# Substitutions in a minibinder against CutA

The target was the bacterial divalent-cation tolerance protein CutA.

Target sequence: MATVMLYVTTRDREEAVRIASTLVEERLIACGNVIDGMESVYWWNGKIEQSKEAILIAKTDRRNIELVTARVVELHTYEKPCVIAVPIEAGHSDYLTWVQRESTAWDDGRVG

Starting binder sequence: DEEEEESESERRRRRIFRLAGIFVKSLEDEGDDSEMIKEMLRAYKNGDKDLFIELFEEWLEEQ

Structure prediction before any mutation:
Amino acid sequence: MATVMLYVTTRDREEAVRIASTLVEERLIACGNVIDGMESVYWWNGKIEQSKEAILIAKTDRRNIELVTARVVELHTYEKPCVIAVPIEAGHSDYLTWVQRESTAWDDGRVG
Amino acid sequence: DEEEEESESERRRRRIFRLAGIFVKSLEDEGDDSEMIKEMLRAYKNGDKDLFIELFEEWLEEQ
């Protein structure tokens, strides 16, 4: 089973939804879950900063990771957006099959 | 009228070429000097979509 969960942070909920919608339309991800209300704490220019952000969780075929990453960077308003992949070790097989079937960015005629 | 219905496959190939190219360039920026990455970058800079995509698929298979 070769599916992954992508963790993406965005400026706000609207950006996360916009990015998710584009990625689904382009078949780069099967679905995107948007969660508002995240507090981010980090070092910036020698000071600790805090800001509110949103989370986009996307599920897709492992073969799409590099394509999705590049596309998120293009669509994102941040210069260095957080886009990271976490392997899905296991899950409901019908669901994971659906994820691969709906994320067919490659034109190979097969869905795992 | 850049993407007609009959050219969906071609539109998909252009998207793959562009996005994978961005990714491979980012690997070079991170210091990846493997021969496969160098070969992919050469194909990309030459605009050879067919060769680039073939190499990128091979690279993916090895990951």

All structures and binding effects were computed, and none was measured experimentally.

## Step 1: I16P + I22V

Following I16P + I22V, the complex showed impaired predicted binding relative to the starting design, which remained the template (the best design so far). Neither binder could be placed reliably on the target, so contacts offered no explanation, although proline may have disrupted helix 1.

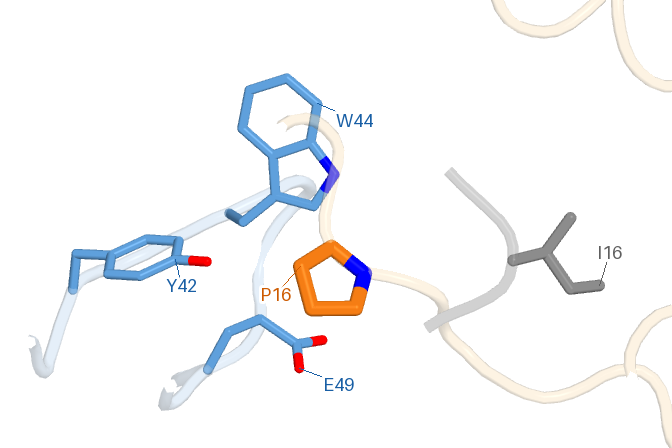
I16P near target Y42, W44 and E49, with the old binder superposed on the new pose (old side chain gray, new orange, target residues blue). In every panel, a dashed line is a polar contact in that particular model; the discussion ignores those that don't recur across predictions.

## Step 2: L60A

The L60A variant was predicted to perform on par with the template and was not retained. Shortening this helix 3 side chain left the binding mode unresolved.

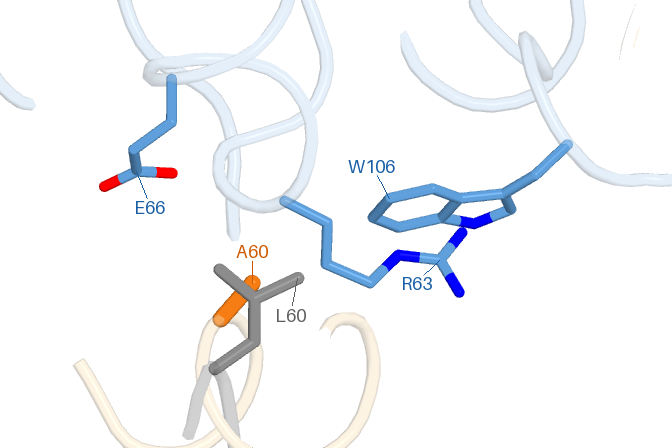
L60A with target R63, E66 and W106.

## Step 3: R12K + R18L

Predicted binding with R12K + R18L worsened, and the pair was discarded. The substitutions removed a positive charge from helix 1, but with the binder's placement still uncertain, no contact could account for the decline.

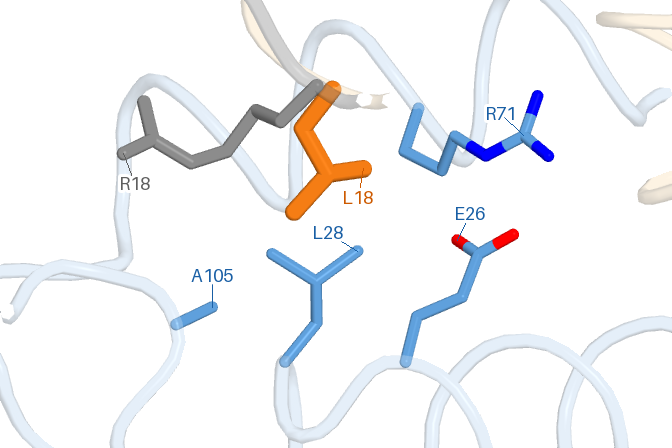
R18L with target E26, L28, R71 and A105, the old binder superposed on the new pose.

## Step 4: F56Y

F56Y rendered the binder more potent in prediction and entered the template. A credible binding mode emerged, with Y56 of helix 3 resting against target W106. Tyrosine retained the aromatic ring and added a hydroxyl, which may have suited a partly exposed site, although no hydrogen bond was identified.

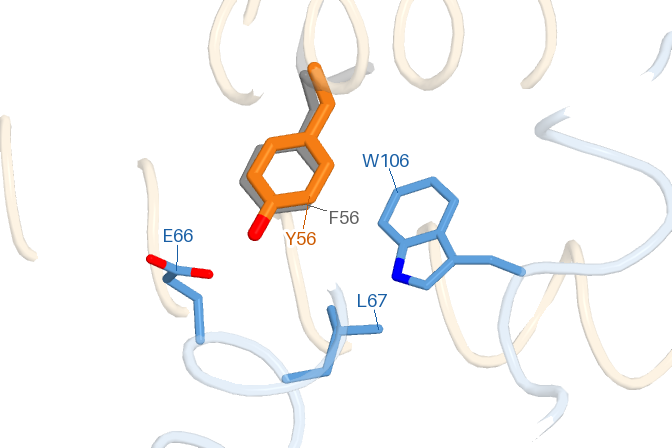
F56Y with target E66, L67 and W106.

## Step 5: R12K + E57K

Following R12K + E57K, modelled binding improved, and both were carried forward. R12 had only grazed target T104, A105 and D107, whereas K12 hydrogen-bonded to T104, including its backbone. Position 57 stayed against target W106 despite the charge reversal. The new bonding was a plausible contributor, but neither substitution was isolated.

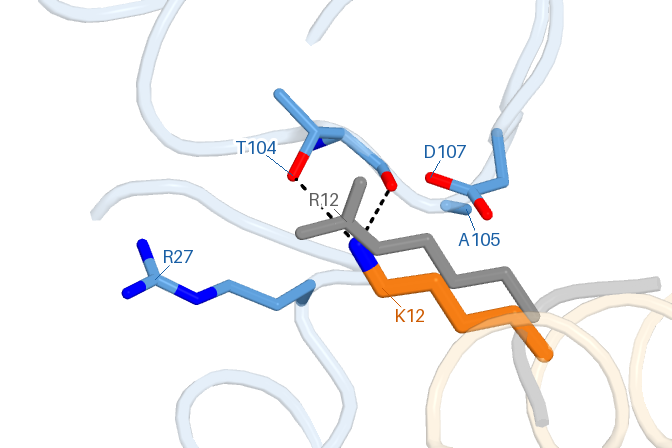
R12K with target R27, T104, A105 and D107.

## Step 6: K12L

The K12L variant was predicted to perform far worse than the template and was rejected. Hydrogen bonding to target T104 gave way to contact with target R110. This polar loop apparently suited lysine's flexible, amine-tipped chain better than a branched hydrocarbon.

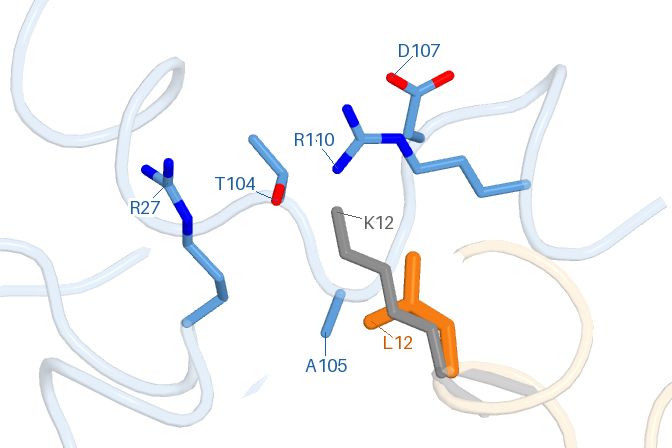
K12L with target R27, T104, A105, D107 and R110.

## Step 7: E2P + F23V + Y56F

Computed binding with E2P + F23V + Y56F worsened sharply, and the template was kept. Loop position 2 had no persistent target contact in either form, position 23 remained against target E66, and F56 touched target L67 as well as W106. These contacts did not explain the decline, although reversing step 4 made the missing hydroxyl a suspect.

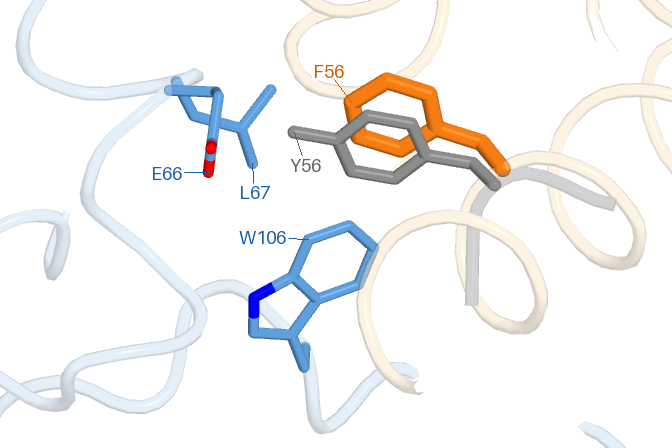
Y56F with target E66, L67 and W106.

## Step 8: L19Y

L19Y rendered the binder far less potent in prediction and was discarded. L19 of helix 1 had nestled among target L28, L67, A70 and R71, whereas the tyrosine variant could not be placed reliably. The larger, hydroxyl-bearing ring probably fitted poorly into this mostly nonpolar site.

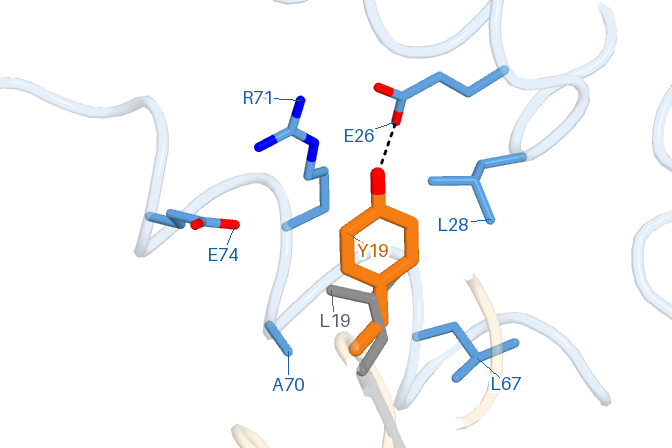
L19Y with target E26, L28, L67, A70, R71 and E74.

## Step 9: K12Y + R18P

Following K12Y + R18P, predicted binding was severely impaired, and neither was kept. K12 had hydrogen-bonded to target T104, and R18 had formed a salt bridge with target E74 despite lying near the like-charged target R71. The variant lacked a defined binding mode. Loss of these polar interactions or distortion of helix 1 by proline could have been responsible.

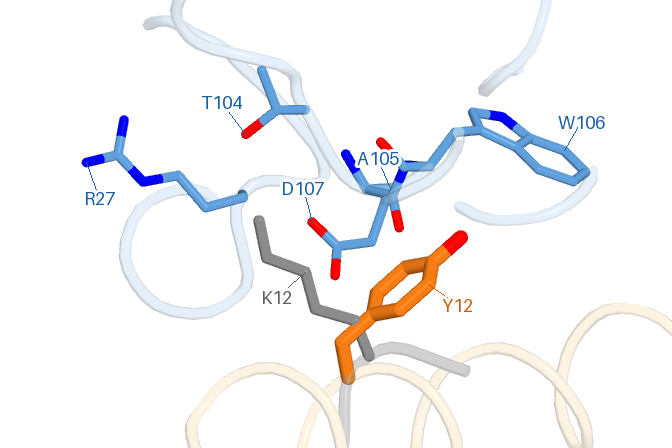
K12Y with target R27, T104, A105, W106 and D107, the variant superposed on the earlier pose.

## Step 10: F23M + K57A

The F23M + K57A variant was predicted to roughly match the template, which stayed unchanged. M23 maintained contact with target E66, and A57 with target W106. Binder K12 exchanged its hydrogen bond to the target T104 backbone for a salt bridge with target D108, while binder R13 bonded to the target R110 backbone and I16 touched target G109. Neither F23 nor K57 seemed essential, though these rearrangements may have compensated.

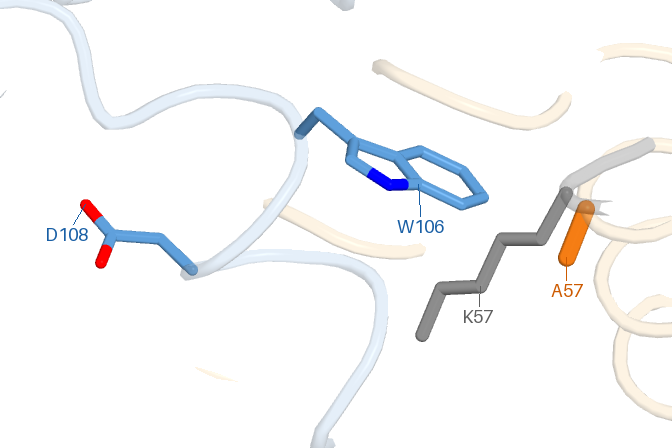
K57A with target W106 and D108.

## Step 11: I16V + E54A + K57F

Modelled binding with I16V + E54A + K57F improved, and the variant became the template. I16 had touched target A105 and W106, whereas V16 touched L67 and W106. Position 54 made no lasting target contact before or after. F57 replaced lysine against target W106, which gained binder R13 and I53 as neighbours and lost Y56 and L60. An aromatic partner plausibly suited the tryptophan, but the individual contributions were unresolved.

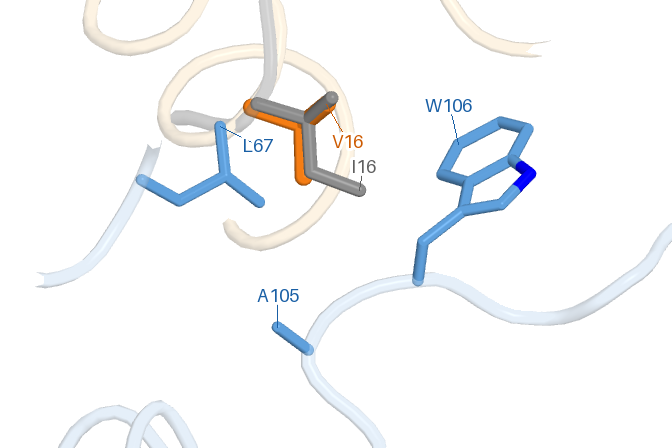
I16V with target L67, A105 and W106.

## Step 12: L19N + F57V

L19N + F57V rendered the binder far less potent in prediction and was rejected. L19 had engaged target L28, L67, A70 and R71, and F57 target W106, but the variant had no reliable placement. Polar asparagine and small valine both reduced the hydrophobic surface available, and either could have undermined the interface.

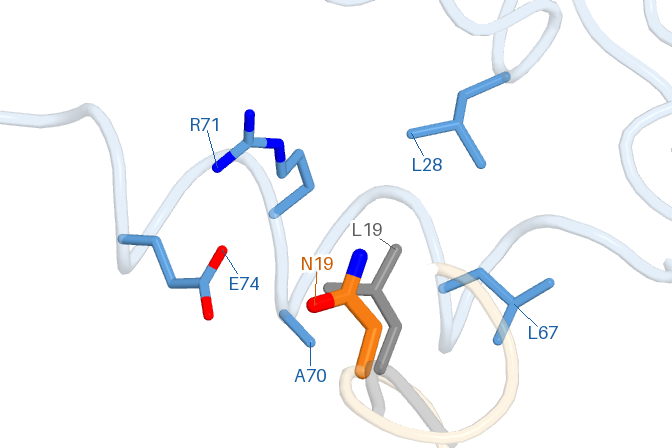
L19N with target L28, L67, A70, R71 and E74, the variant superposed on the earlier pose.

## Step 13: F23V + L60A

Following F23V + L60A, the complex showed improved predicted binding, and both were adopted. V23 stayed against target E66, while A60 preserved contact with target R63 and added a backbone hydrogen bond to target R62. Binder F57 gained target R63 and L67, and W59 gained target E66. Binder L19, I22 and I53 lost contact with target L67, A70 and W106, respectively.

The smaller side chains may have let helix 3 settle closer. L60A alone had been neutral in step 2, and F23V had accompanied a decline in step 7, so their value probably depended on the surrounding sequence.

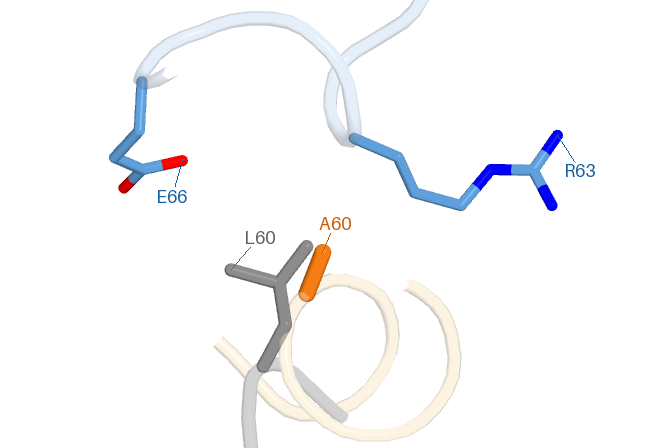
L60A with target R63 and E66.

## Step 14: F52L + F57K

The F52L + F57K variant was predicted to perform worse than the template and was not retained. Position 52 in helix 3 had no sustained target contact either way. F57 had spanned target R63, L67 and W106, but K57 kept only W106. Binder Y56 regained W106 and R13 moved away from the like-charged target R110, apparently without offsetting the loss.

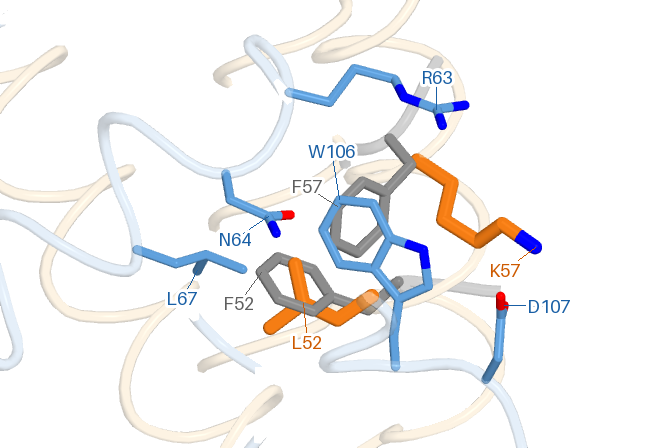
F57K, made with F52L, beside target R63, N64, L67, W106 and D107.

## Step 15: F57K + E61D

Predicted binding with F57K + E61D worsened, leaving the template in place. K57 again retained only target W106, with the same shifts in binder Y56 and R13. The shorter D61 preserved E61's backbone hydrogen bond to target R62 and salt bridge with target R63, but no longer lay closely against R63. Reduced packing around that arginine may have mattered.

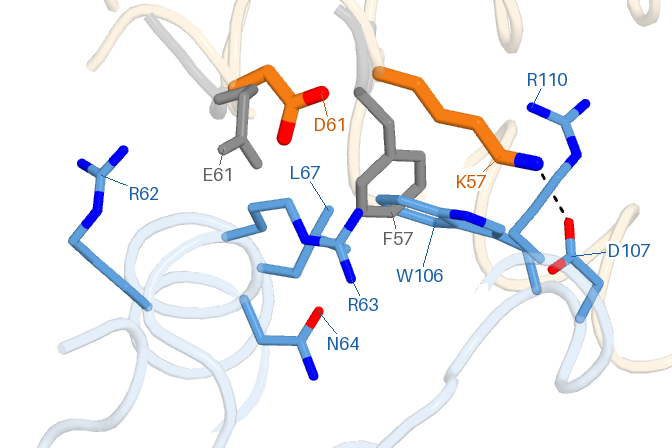
F57K + E61D with target R62, R63, N64, L67, W106, D107 and R110.

## Step 16: K12F + R15H + L19Y

K12F + R15H + L19Y rendered the binder far less potent in prediction and was discarded. In the template, K12 touched target A105, R15 lay against target E26 in a salt bridge, and L19 met target L28 and R71. The variant's binding mode was undefined. L19Y had been sufficient for such a loss in step 8, so the effects of the other substitutions remained unknown.

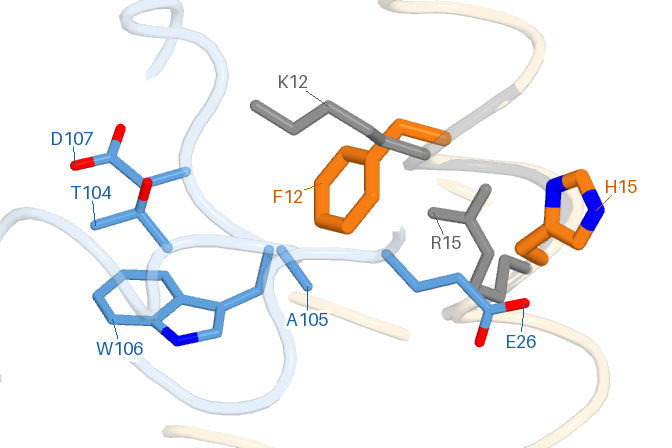
K12F + R15H with target E26, T104, A105, W106 and D107, the variant superposed on the earlier pose.

## Step 17: E6M + F57K

Following E6M + F57K, predicted binding was impaired, and the template was kept. Loop position 6 did not steadily engage the target in either form. K57 again lacked contact with target R63 and L67, binder Y56 and R13 shifted as before, and binder A60 lost its packing against R63. The recurring decline with different partner substitutions implicated F57K, although it was never tested alone on this template.

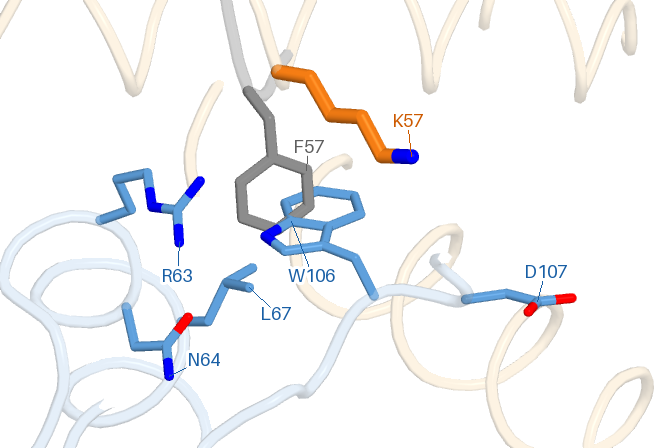
F57K with target R63, N64, L67, W106 and D107.

## The resulting design and the preferences of CutA

The best design came from step 13 and differed from the start by R12K + I16V + F23V + E54A + F56Y + E57F + L60A. Its predicted binding was far better, and its interface was modelled with confidence.

Final binder sequence: DEEEEESESERKRRRVFRLAGIVVKSLEDEGDDSEMIKEMLRAYKNGDKDLFIALYFEWAEEQ

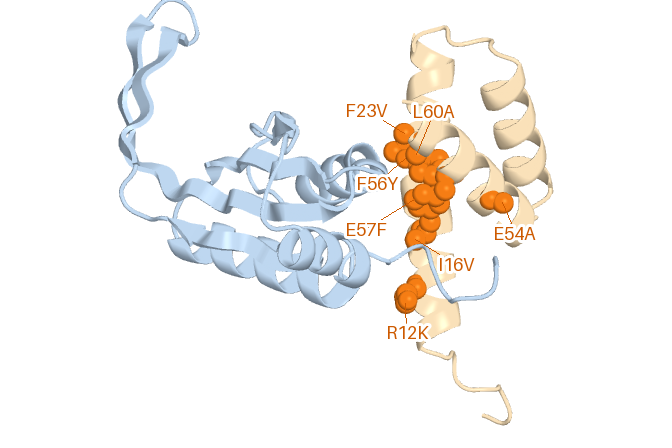
The final complex, with the target pale blue, the binder pale orange and side chains differing from the start shown as orange spheres.

The predictions favored a hydrophobic centre built from helices 1 and 3. It comprised leucine at binder position 19 against target L28 and R71, tyrosine at 56 against target L67, and phenylalanine at 57 across target R63, L67 and W106. Small side chains at 16, 23 and 60 were favored in combination with other changes, meeting target A105 and W106, E66, and R63, respectively. Binder W59 also lay against target E66.

Around this centre, the favored design was polar. Binder R15, R18 and E61 formed salt bridges with target E26, E74 and R63, and binder S9 hydrogen-bonded to target D108, although none of these was tested alone. Lysine was preferred at 12, beside the target loop containing T104 and A105, even though its earlier hydrogen bonds did not persist.

The predictions argued most directly against leucine at 12 and tyrosine at 19. Combined substitutions also cautioned against aromatic residues at 12, asparagine at 19, proline within helix 1, removal of the Y56 hydroxyl, and replacement of F57 by lysine or valine.